Our target was a cyclin-dependent kinase regulatory subunit from Alveolata: MIRQQPDKPEYSERYLDDQFEYRYVVLPREMANELKNKGKLKEEEWRGMGITQSRGWEHYGFHKAEPHILLFKRPLGTDPKTGLVSDELFKQHELKAQEQREKFLSTLVM

Our starting point was this 93-residue minibinder: SDGDELTEEDRRVVRNLVKLLSSKELLEKVFESKSDFERIKTEFKMSKLLSWLKDRFEKKGKKKMAKKIQKTIIALGELDYKKYIKYLFGLLN

Let me walk you around the site. On one side, a target helix offered hydrophobic F104, L105, L108 and V109 to the binder's first and third helices. On the other, binder helix 3 lay across target strand residues Y24 and I69, beside a loop carrying H63, K64, A65 and E66. All the structures I describe, and all the changes in binding, were computed, and none was checked by measurement.

We begin with S33D, in a binder loop where serine had no lasting contact with the target. If tested, this variant would be expected to fall behind the starting sequence, our working design. It could not be placed reliably on the target, and the contacts did not explain why.

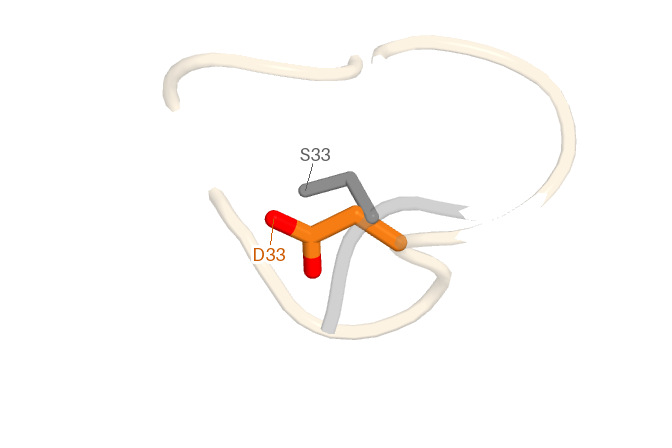
S33D overlaid on the earlier pose, with the old side chain gray and the new one orange; target residues, blue in other close-ups, are too distant to appear. The close-ups each come from a single predicted structure, whose polar contacts are dashed; the text counts only contacts that most of the models share.

L79E put a charge on a binder loop residue that had rested against target A65. My guess, from the prediction, is that it weakens binding. No convincing bound arrangement emerged, perhaps because a carboxylate is a poor partner for alanine's methyl group.

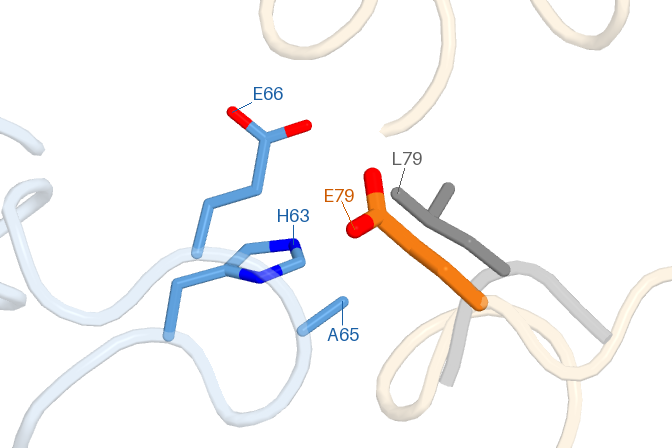
L79E overlaid on the earlier pose, with target H63, A65 and E66.

R12F, in binder helix 1, replaced an arginine that hydrogen-bonded to the backbone of target V109. The predicted verdict was an impaired binder. Its placement became uncertain, plausibly because a phenyl ring cannot donate that hydrogen bond.

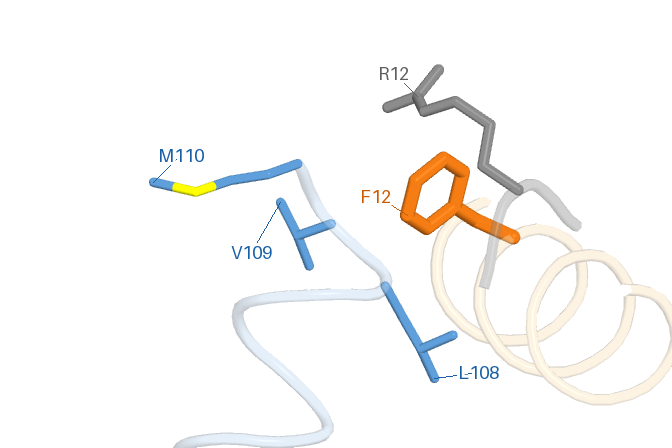
R12F beside target L108, V109 and M110.

I40V shortened a helix 3 side chain nestled against target Y24, H63 and I69. In a test, it would be expected to finish level with the working design, so isoleucine stayed. Valine lost H63 but kept Y24 and I69, suggesting that the strand contacts mattered more here.

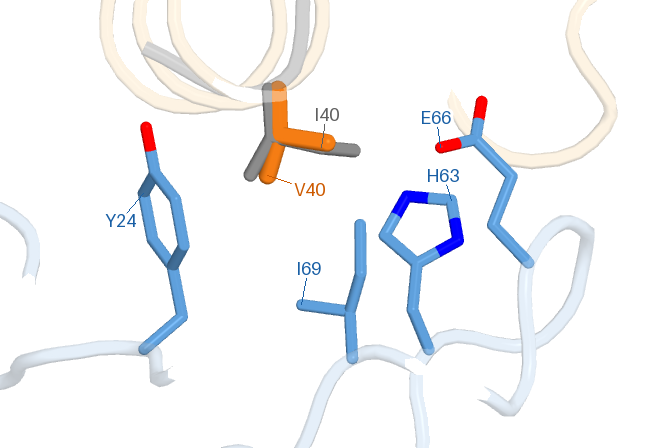
I40V with target Y24, H63, E66 and I69.

Next door, R39H changed an arginine that formed a salt bridge with target E66. I would expect this mutation to weaken binding. The modelled complex was unreliable, and histidine, shorter and mostly uncharged, probably could not sustain the bridge.

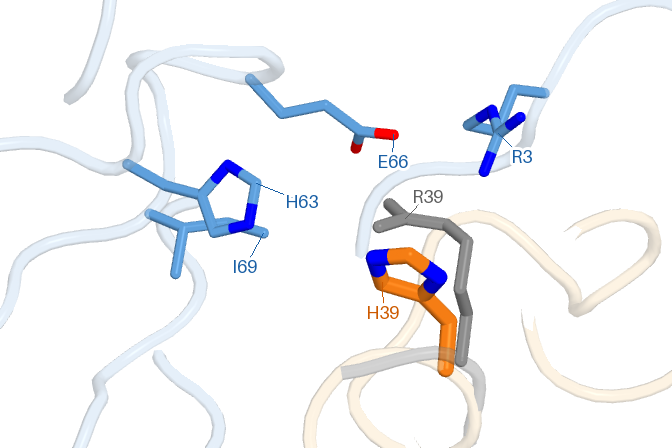
R39H overlaid on the earlier pose, with target R3, H63, E66 and I69.

R39T exchanged the same partner of target E66 for a small polar residue. The computed verdict was again a poorer binder, and arginine stayed. This variant also lacked a dependable pose, consistent with the salt bridge helping to position this version of the binder.

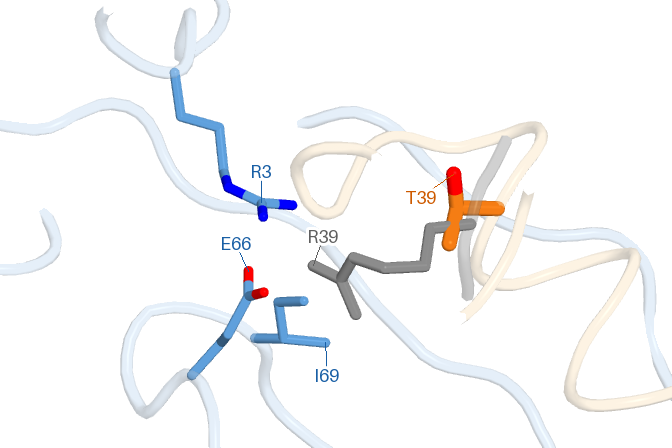
R39T overlaid on the earlier pose, with target R3, E66 and I69.

Farther along helix 3, L53V trimmed a leucine that only grazed target L105. If tested, it should come out ahead, according to the prediction, and it became the working design. Valine brushed target F104, L105 and L108, while binder L17 lost its packing against F104. The helices may have settled differently, but such light contacts did not clearly explain the gain.

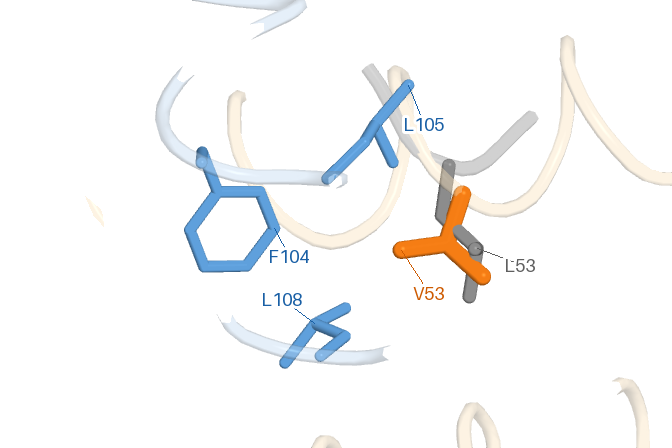
L53V with target F104, L105 and L108.

On that background, D36L replaced a helix 3 aspartate lying near the similarly charged target E66. My expectation is that this strengthens binding greatly, and it was carried forward. Leucine packed against target Y24 and I69, and binder R56 picked up contact with target L105. The likely benefit was twofold: relief of charge repulsion and coverage of a hydrophobic patch.

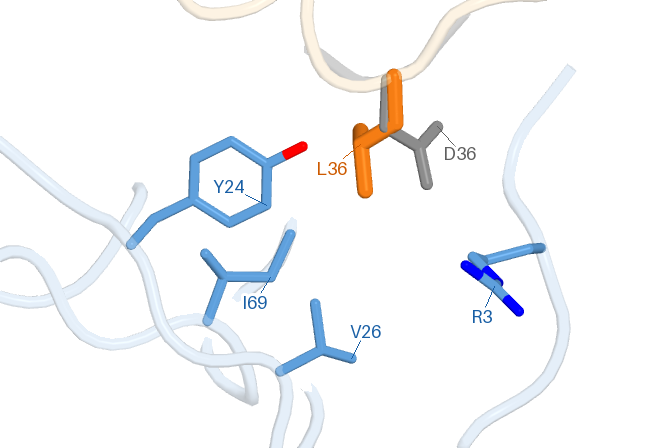
D36L with the old binder overlaid on the new pose, showing target R3, Y24, V26 and I69.

F37I altered the neighboring phenylalanine, which lay against target E13, R14 and Y15 and made a backbone hydrogen bond to Y24. The predicted verdict was a severely impaired binder. Isoleucine touched only E13 and Y24, without the hydrogen bond. A broad, flat ring seemed to fit this target loop in a way the branched side chain could not.

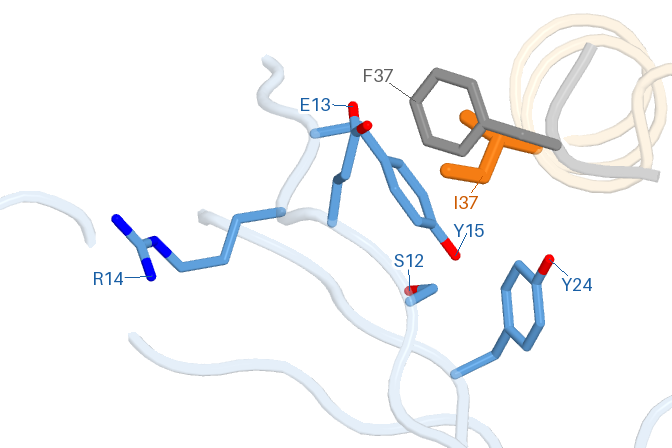
F37I with target S12, E13, R14, Y15 and Y24.

E43R reversed the charge of a helix 3 residue that both touched and hydrogen-bonded to target H63. Put to a test, it would be expected to trail the working design. Arginine kept both interactions, and binder F37 gained packing against target Y24, so the contacts left the decline unexplained.

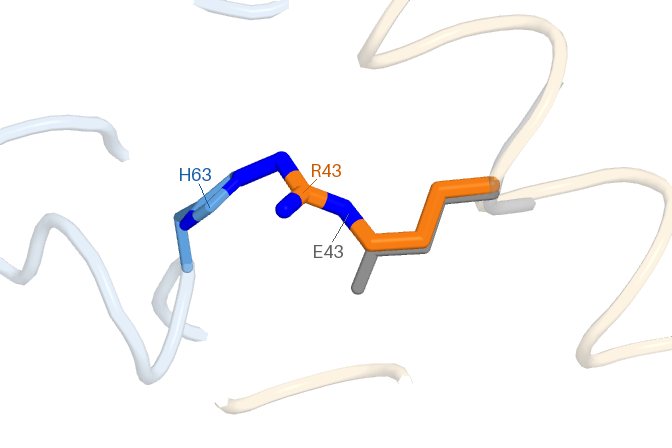
E43R beside target H63.

L36Y put an aromatic ring where binder leucine covered target Y24 and I69. I would expect binding to be about unchanged, and leucine was retained. Tyrosine kept I69 and gave up Y24, while reaching target M1 and R3 and hydrogen-bonding to E66. Those gains and losses may have cancelled.

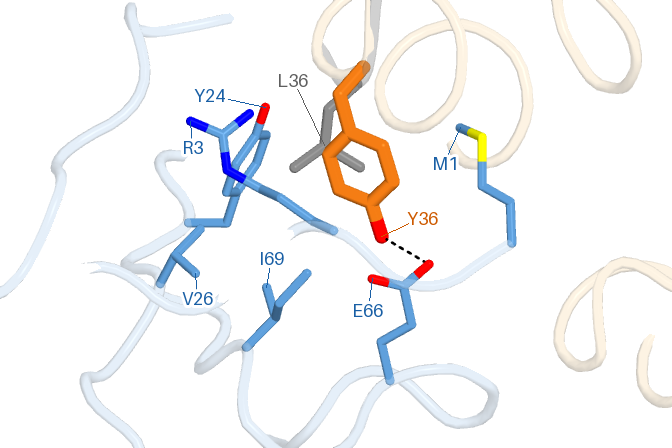
L36Y with target M1, R3, Y24, V26, E66 and I69.

K34Q neutralized a binder loop lysine that just skimmed target M1. The computed verdict was a much poorer binder. Glutamine grazed target I2, but the larger changes lay elsewhere. Binder L36 lost target Y24, and binder F37 shifted from target E13 and Y15 to Y11, S12 and Y24. I infer that this loop influenced how the start of helix 3 was seated.

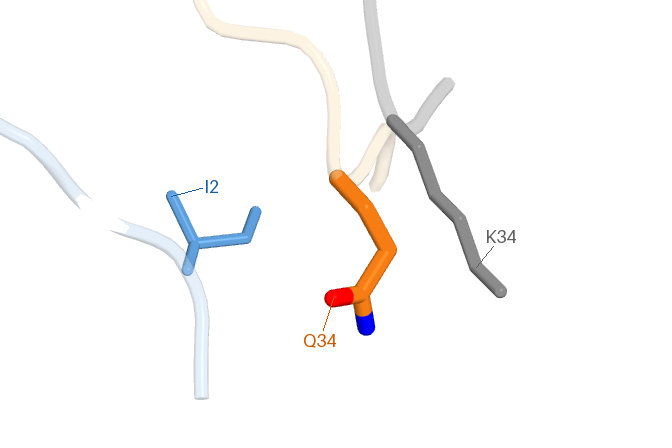
K34Q beside target I2.

In helix 1, V13W enlarged a valine tucked against target L108 and V109. If tested, it would be expected to land far behind the working design. Tryptophan kept those partners, but binder R12, L36 and F37 lost contact with target M110, Y24 and E13, respectively. Its bulk probably disturbed the fit across the interface.

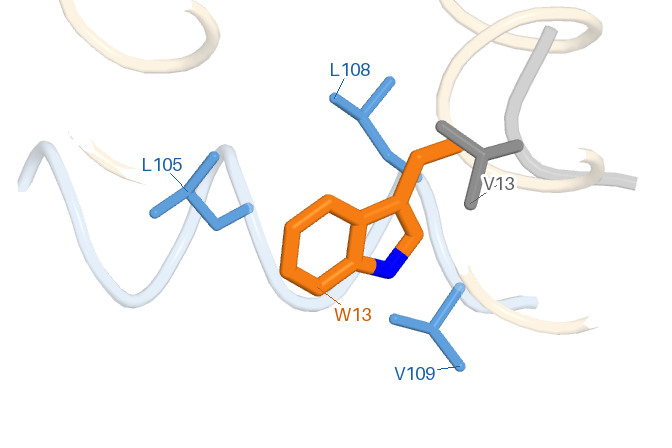
V13W with target L105, L108 and V109.

R39E reversed the charge at binder position 39, where arginine by now had no persistent target contact. My guess, following the prediction, is that binding stays much the same, and the mutation was not kept. Glutamate sat near the negative target E66, and binder E43 lost its hydrogen bond to target H63. Unlike the earlier histidine and threonine variants, this one had no salt bridge to lose, which may explain the tolerance.

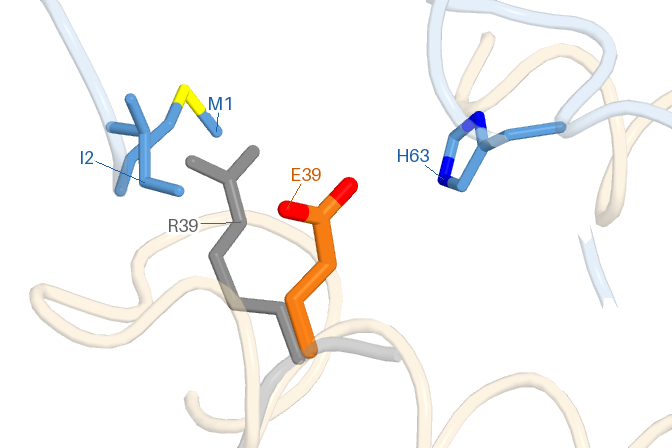
R39E with target M1, I2 and H63.

In helix 4, I74D introduced an acid where isoleucine made only glancing contact with target K64. The predicted verdict was an improved binder, and it became the working design. Aspartate formed a salt bridge with K64, probably a better match for that lysine's positive tip than a hydrocarbon had been.

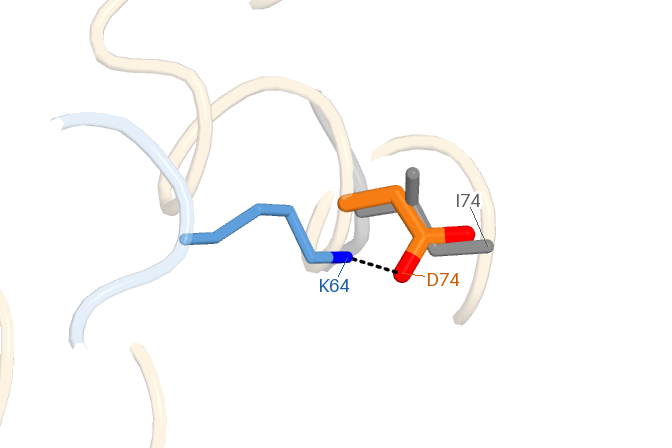
I74D beside target K64.

W52H reduced the size of a helix 3 ring resting on target R101 and F104. In a test, it would be expected to draw level with the working design, so tryptophan remained. Histidine kept both partners, suggesting that a smaller ring was enough.

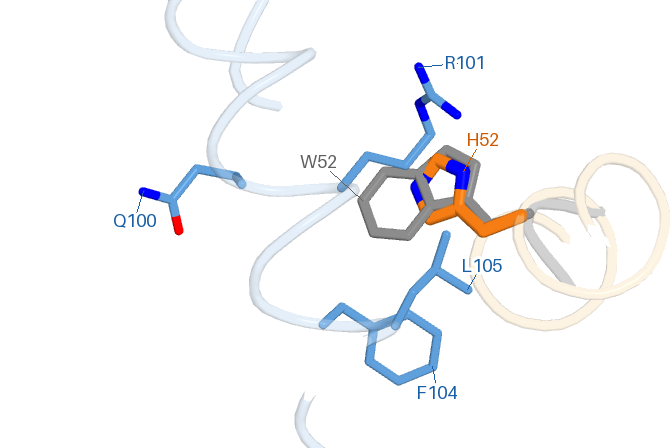
W52H with target Q100, R101, F104 and L105.

The best design overall carried L53V, D36L and I74D, and was predicted to bind far better than the start, with a confidently modelled interface: SDGDELTEEDRRVVRNLVKLLSSKELLEKVFESKSLFERIKTEFKMSKLLSWVKDRFEKKGKKKMAKKIQKTIDALGELDYKKYIKYLFGLLN

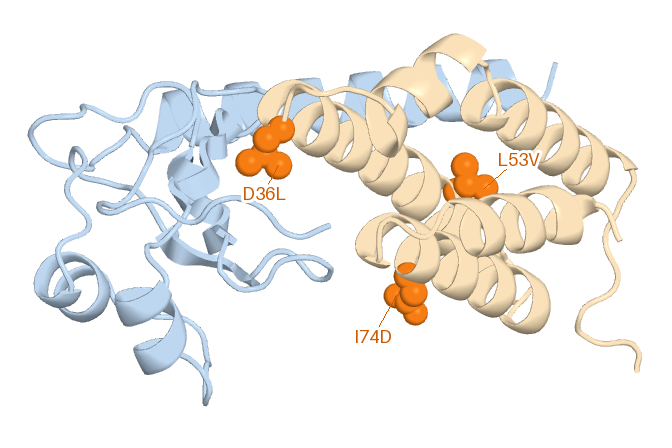
The final complex, with the target pale blue, the binder pale orange and side chains that differ from the start as orange spheres.

So what did this target want? The predictions favored hydrophobic cover over target Y24 and I69, with leucine or tyrosine in place of aspartate at binder position 36, and isoleucine or valine at 40. They favored phenylalanine at 37, against the target loop around Y15. Along the target helix, they preferred compact valines at binder positions 13 and 53 and a hydrogen-bonding arginine at 12, and accepted either tryptophan or histidine at 52.

At the target's H63, K64 and A65, the preferred binder partners were glutamate at 43, aspartate at 74 and leucine at 79, respectively. Binder R39 appeared to matter while it bridged to target E66. Above all, the predictions argued against crowding position 13 with tryptophan, trading the ring at 37 for isoleucine, or replacing binder K34 with glutamine, even though that lysine hardly met the target.